The starting design was a 113-residue nanobody, modelled against the strands and loops of a Nudix hydrolase domain-containing protein from Bacilli.

Target sequence: MFIVNVEAAINHEGKWLVIERSQKEEHAGGMLSLVGGTVELGQQPVEILESNLKREVLEEVDVEIKNVNYLYSSAFVTDKNEHVLNIVFLCEYKSGIAYPKSPDEVEDVKWMSSDQIERHSKAPVYLKESIKQAELKISLTR

Starting nanobody: EVQLVESGGGVVQPGGSLRLSCVASRILFHFFQMAWYRQTPGNQRDWLATILDSGEAAYADSVKGRFTVSRDNAKNTVYLQMNSLRPEDTALYYCRDNFGDYWGQGTLVTVSS

Modelled complex:
Amino acid sequence: MFIVNVEAAINHEGKWLVIERSQKEEHAGGMLSLVGGTVELGQQPVEILESNLKREVLEEVDVEIKNVNYLYSSAFVTDKNEHVLNIVFLCEYKSGIAYPKSPDEVEDVKWMSSDQIERHSKAPVYLKESIKQAELKISLTR
Amino acid sequence: EVQLVESGGGVVQPGGSLRLSCVASRILFHFFQMAWYRQTPGNQRDWLATILDSGEAAYADSVKGRFTVSRDNAKNTVYLQMNSLRPEDTALYYCRDNFGDYWGQGTLVTVSS
Repeated sequence: MFIVNVEAAINHEGKWLVIERSQKEEHAGGMLSLVGGTVELGQQPVEILESNLKREVLEEVDVEIKNVNYLYSSAFVTDKNEHVLNIVFLCEYKSGIAYPKSPDEVEDVKWMSSDQIERHSKAPVYLKESIKQAELKISLTR
Repeated sequence: EVQLVESGGGVVQPGGSLRLSCVASRILFHFFQMAWYRQTPGNQRDWLATILDSGEAAYADSVKGRFTVSRDNAKNTVYLQMNSLRPEDTALYYCRDNFGDYWGQGTLVTVSS
């Protein structure tokens, strides 16, 4: 059984929306990540991943997104032996002020270039990989 | 390169007011999203307020109703009006170009009797 997680690689004018995880998190506190969360079943039986993603982004950083497209997926096993399917979407910023709307989960919100992410000491490998894939997809569709 | 310079900090009594200013170099100033943060010794910087190029603003719950962010694009300046100040507002206050990821050096605000 998989826990399904969704993440948004949100682009605006060549920069990516990145959060810093709250220091209150038991693990990975202070690390950079994409905005996202665990998929939960809602009222709508279709487009569950996209609707969950839009809700999580709005709830965590108060941003609306558009052009939500599948980018890639990965899987991993947690220390508690939980199987996670992580699905990353390439998205565009539509509107809103990006700020830490859920401060118990999000310490800071910022817009970073791919070079800034690659060089950042708090950017884990999986964040760097997600942004590399997003940049590659943008270059192939231009 | 953008340089951000804060000013207007000082010592004020509880219940008082201060107005902070942040001037950006016009050559590299990106106007999309500017923010104010504060920091006490040994703690991380806390987000306070953000303002978009449109003038739309958002505030942390701890300062909502007491602090107002505004901007004057002709002067490359962002302001933080701080009213009803409390001793817990004592901190080093920073402005940030949140889109270019530039920080100022900070201006100290001390609220004490």

Residues are numbered sequentially along each chain, without an antibody numbering scheme. The binder's CDR1 set F32 against target H12, Y93 and W111, while its CDR2 gathered around target I97. In CDR3, R96 formed a salt bridge with target D108, N98 hydrogen-bonded to a target strand, and F99 rested on target H12, K15 and W111. All structures and binding outcomes here were predicted by computer, and none was measured. Each mutant was made from, and compared with, the best design so far, called the incumbent.

The first mutant combined A57→T in CDR2 with N98→E in CDR3. A57 had grazed target I97, while N98 had hydrogen-bonded to the backbone of target V109 and, through its own backbone, to that of W111. With these swapped in, the nanobody ended up a far weaker predicted binder, and the starting design stayed. No reliable pose emerged. Glutamate may have suited the strand poorly, though neither edit was tested alone.

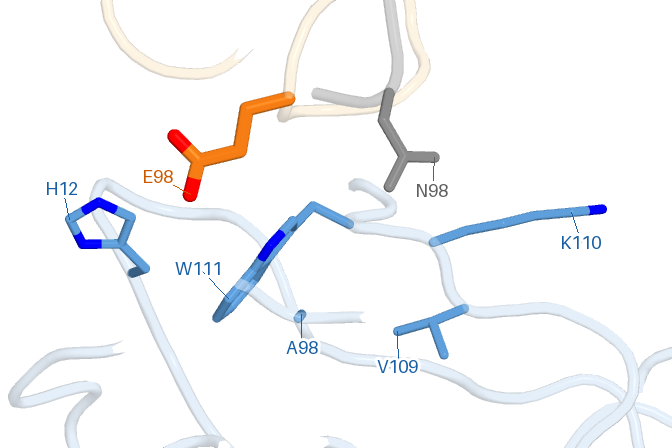
N98→E beside target H12, A98, V109, K110 and W111, with the old side chain gray, the new one orange and target residues blue. Throughout, dashed lines are the polar contacts of just the one model drawn; some don't hold up in repeat predictions, and the text doesn't count them.

The next edit, F29→S, changed a CDR1 residue with no persistent target contact. The prediction was that it left the binder holding the target more tightly, and this mutant became the incumbent. Serine made no lasting contact either, so the contacts did not explain the gain.

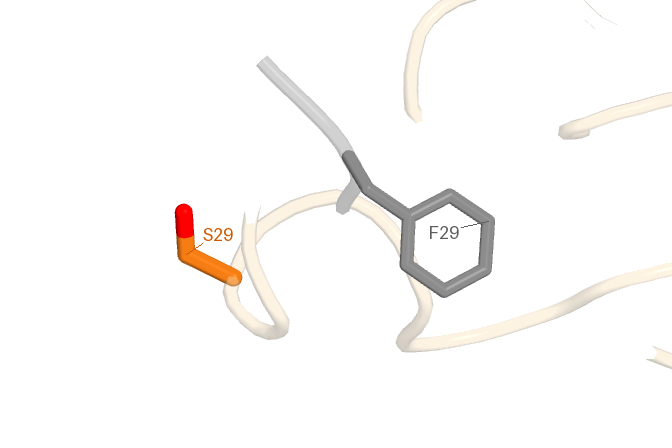
F29→S, with the old binder laid onto the new pose and no target residue near enough to draw.

F99→V altered the CDR3 residue that lay against target H12, E13, K15 and W111 and made a backbone hydrogen bond to K15. Bearing valine, the binder was predicted to bind less strongly, and the edit was dropped. Valine retained only the packing on target K15 and W111, suggesting that it was too small to span the patch.

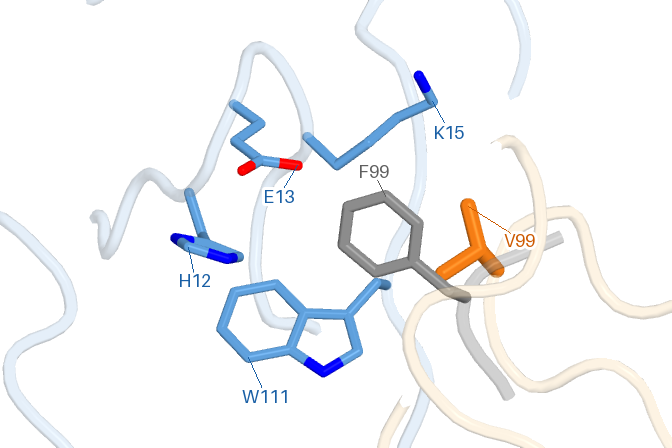
F99→V with target H12, E13, K15 and W111.

In CDR2, E56→M replaced a glutamate resting on target I97. The swap gave a stronger binder in the model and was carried forward alongside S29. Methionine lay on the same isoleucine, whose nonpolar surface plausibly suited it better than a charged side chain. In CDR3, G100 gained a backbone hydrogen bond with target W111 and D101 settled against target K110, while A58 lost contact with target Y99 and F99 lost its bond to target K15.

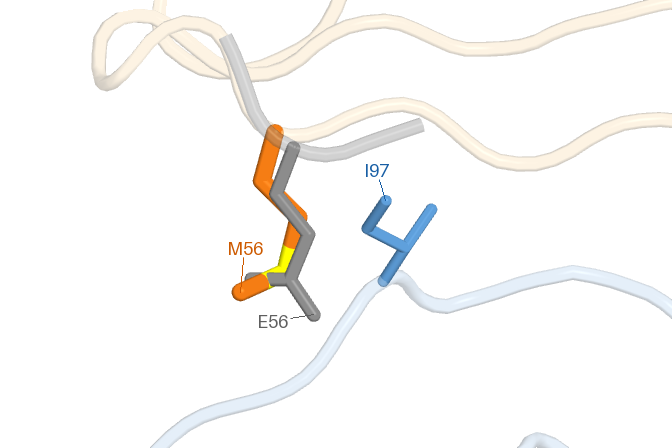
E56→M beside target I97.

Another mutant paired L28→I, at a CDR1 position without stable target contact, with N98→G, at the asparagine bonded to target V109 and W111. The computed result was much looser binding, so the incumbent stood. Glycine only brushed target W111, and binder Q33 and G100 also lost their hydrogen bonds to that residue. A more flexible CDR3 may have slipped from the strand, although L28→I could have contributed.

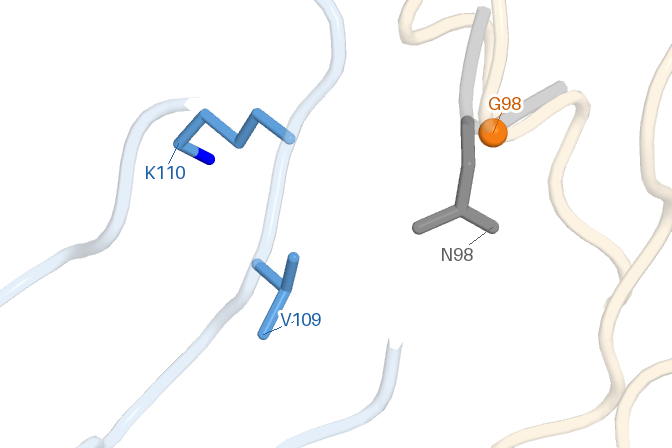
N98→G with target V109 and K110.

F99→S put a small polar residue in place of the CDR3 ring covering target H12, E13, K15 and W111. Carrying serine, the binder was expected to bind less strongly and was set aside. Serine merely skimmed target K110, W111, M112 and Q116, and hydrogen bonds shifted elsewhere, with binder N98 losing its link to target V109. The ring probably helped to position the surrounding loop.

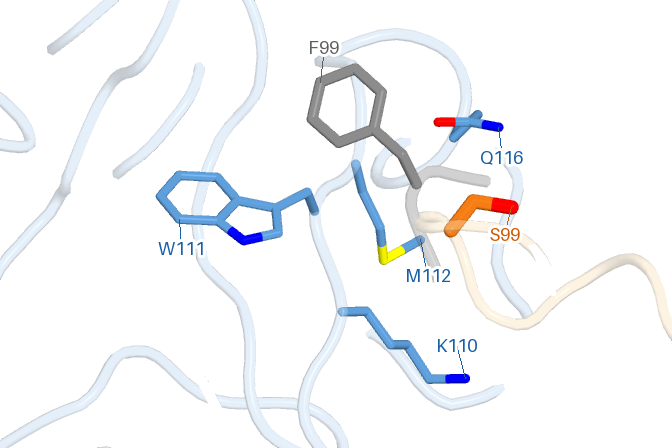
F99→S near target K110, W111, M112 and Q116, with the old binder laid onto the new pose.

Next, S29→F restored the original CDR1 residue where serine had no regular contact, and N98→G again removed the asparagine bonded to target V109 and W111. With both in place, predicted binding ended up far weaker, and neither was kept. The model found no dependable pose. Undoing an earlier gain may have compounded the loss of the strand contacts.

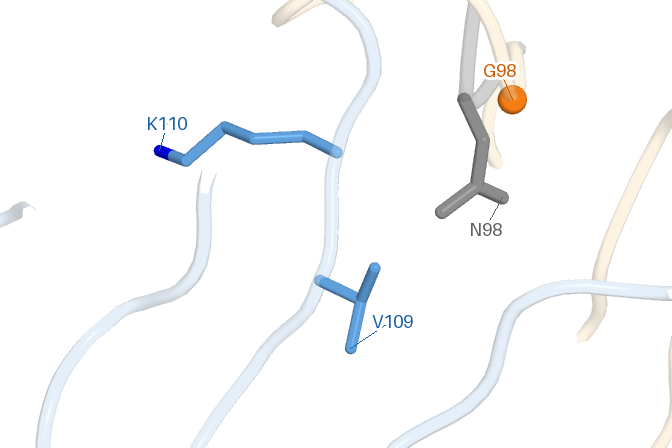
N98→G beside target V109 and K110.

F32→E in CDR1 came together with N98→Y in CDR3. F32 had nestled against target H12, Y93 and W111, and N98 had held the backbone of target V109 and W111. The pair was predicted to leave binding far looser and was discarded. No convincing pose was available to separate two plausible causes, a charge against aromatic residues and a bulky ring beside the strand.

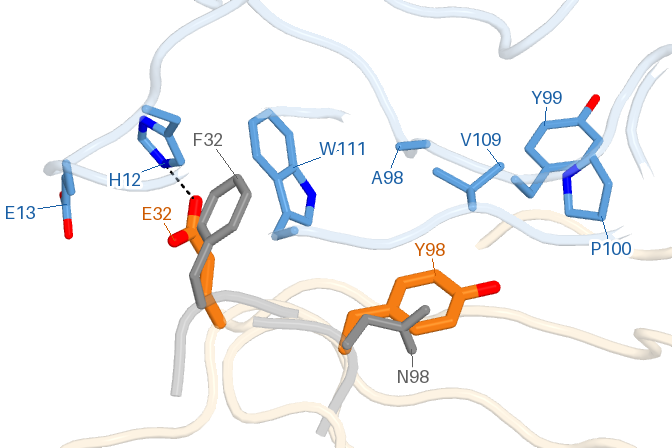
F32→E and N98→Y among target H12, E13, A98, Y99, P100, V109 and W111.

F99→I placed a branched hydrophobic residue at the CDR3 site touching target H12, E13, K15 and W111. With this substitution, the binder bound far less strongly in the model, and F99 stayed. The pose was uncertain. Taken with valine and serine, isoleucine suggested that a flat aromatic ring mattered more than hydrophobicity alone, though why it fared worse than valine remained unclear.

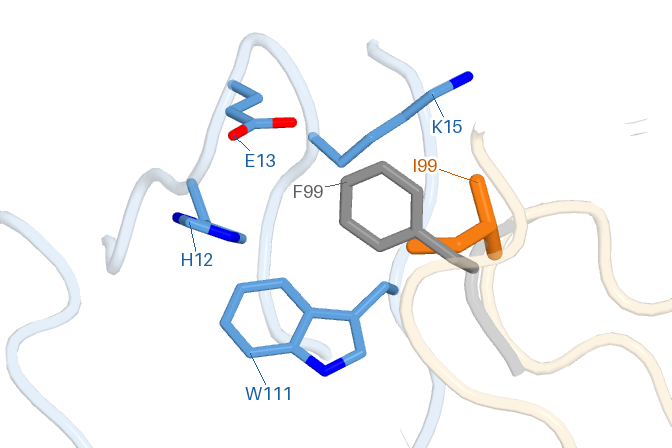
F99→I with target H12, E13, K15 and W111.

F32→D changed only the CDR1 ring lying against target H12, Y93 and W111. Swapping in aspartate produced a weaker predicted binder, which was not retained. Aspartate made no sustained contact, while binder F31 moved against target H12 and binder N98 lost its bond to target V109. A short, charged side chain was probably a poor partner for this cluster of rings.

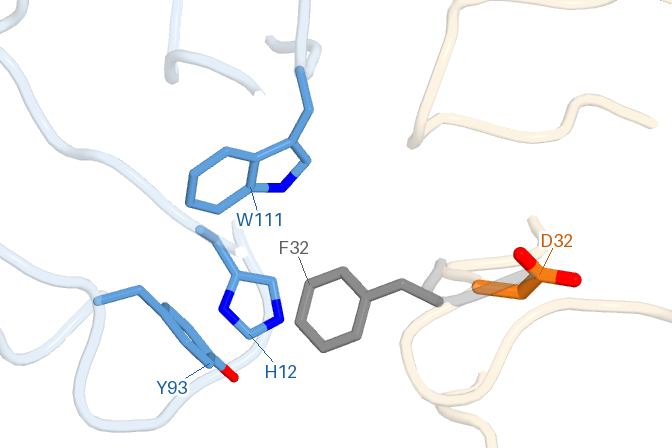
F32→D with target H12, Y93 and W111.

F32→L offered the same target residues, H12, Y93 and W111, a nonpolar side chain without a ring. By prediction, it left the binder attached far less tightly, so F32 remained. The mutant could not be placed reliably. Because both leucine and aspartate fell short, phenylalanine's shape and aromatic surface seemed important, but the contacts did not explain leucine's larger penalty.

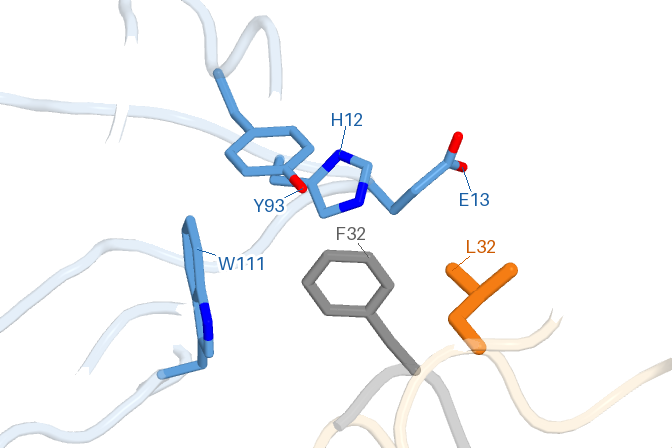
F32→L with target H12, E13, Y93 and W111.

G100→V and D101→V changed neighboring CDR3 residues. The backbone of G100 had hydrogen-bonded to target W111 and Q116, and D101 had leaned on target K110 in a salt bridge. Bearing both valines, the binder had about the same computed binding strength, and the incumbent was kept. V100 preserved the bond to target Q116 and V101 still touched target K110. New packing elsewhere, including binder A58 on target Y99, may have offset the lost polar contacts.

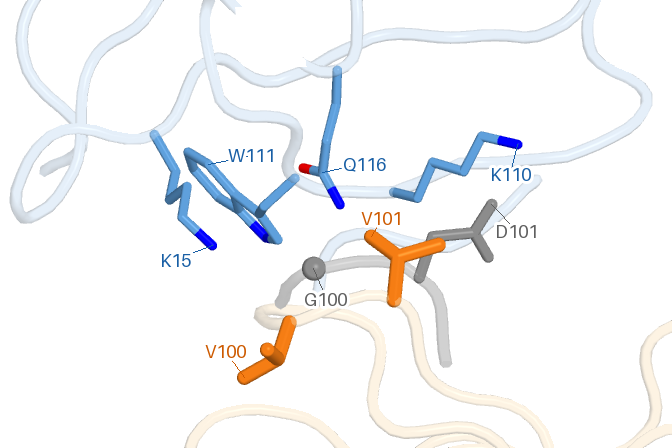
G100→V and D101→V with target K15, K110, W111 and Q116.

N98→V changed the CDR3 asparagine alone, where it bonded to target V109 and W111. With valine swapped in, the nanobody came out a weaker predicted binder, and N98 was retained. Valine scarcely reached either residue, and binder G100 lost its bonds to target W111 and Q116. Asparagine's compact polar side chain probably helped align CDR3 with the strand, an inference consistent with the paired mutants containing glutamate, glycine or tyrosine.

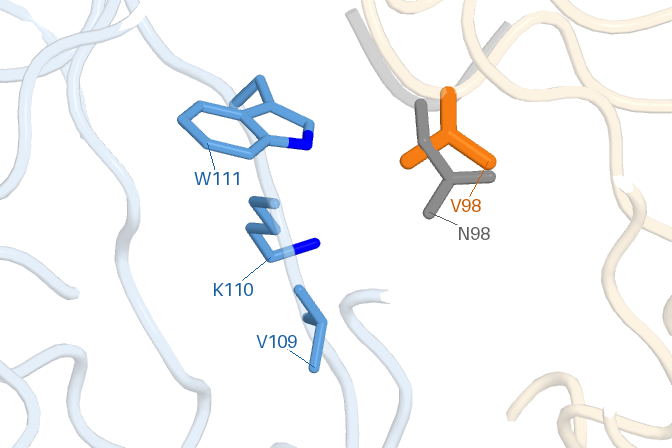
N98→V with target V109, K110 and W111.

H30→S in CDR1 was combined with A58→L in CDR2. H30 had no consistent target contact, whereas A58 lay against target I97. Together the edits were predicted to tighten binding, and this mutant became the incumbent. S30 lightly touched target E13, and L58 rested on target Y99, which binder W47 no longer contacted. Binder Q33 also lost its bond to target W111. Leucine's larger nonpolar surface may have suited the tyrosine, but neither edit could be credited alone.

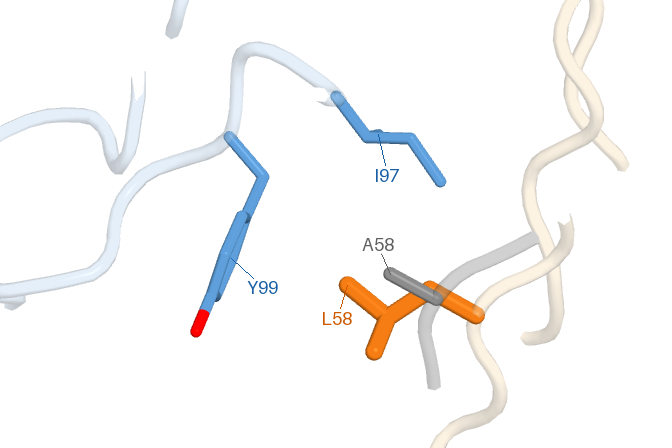
A58→L beside target I97 and Y99.

G100→L and D101→L revisited the CDR3 glycine bonded to target W111 and Q116 and the aspartate paired with target K110. Bearing the leucines, the binder was expected to bind far less strongly, and the incumbent held. No trustworthy pose resulted. Since valines had been tolerated on an earlier incumbent, added bulk was a likelier cause than the missing salt bridge alone.

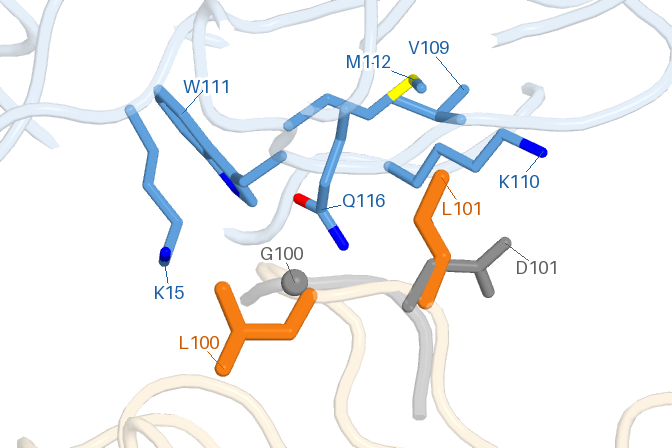
G100→L and D101→L laid onto the earlier design's pose, near target K15, V109, K110, W111, M112 and Q116.

The best design overall carried F29→S, H30→S, E56→M and A58→L. It had a confidently modelled interface and was predicted to bind far better than the starting nanobody.

Final sequence: EVQLVESGGGVVQPGGSLRLSCVASRILSSFFQMAWYRQTPGNQRDWLATILDSGMALYADSVKGRFTVSRDNAKNTVYLQMNSLRPEDTALYYCRDNFGDYWGQGTLVTVSS

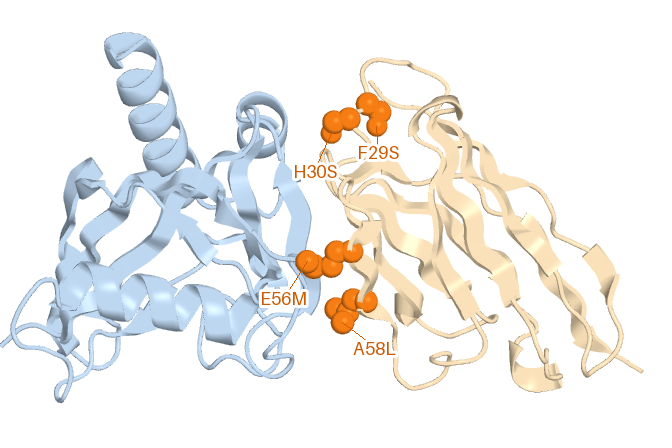
The whole final complex, with the target pale blue, the binder pale orange and side chains that differ from the start as orange spheres.

For this target, the predictions favored phenylalanine at binder positions 32 and 99, against the patch around target H12 and W111, and asparagine at binder position 98, along the backbone of target V109 and W111. In CDR2 they favored nonpolar side chains, with M56 joining L52 on target I97, and L58 on target Y99, although L58 was tested only together with S30. Serine was preferred at binder position 29 without an evident contact. Binder Q33 and R96 kept their polar links to target A98 and D108, respectively, but were never varied. Binder positions 100 and 101 accepted either the original glycine and aspartate or a pair of valines. The changes to avoid, by these predictions, were paired leucines there, replacement of N98, and the exchange of F32 or F99 for a non-aromatic side chain, even a hydrophobic one.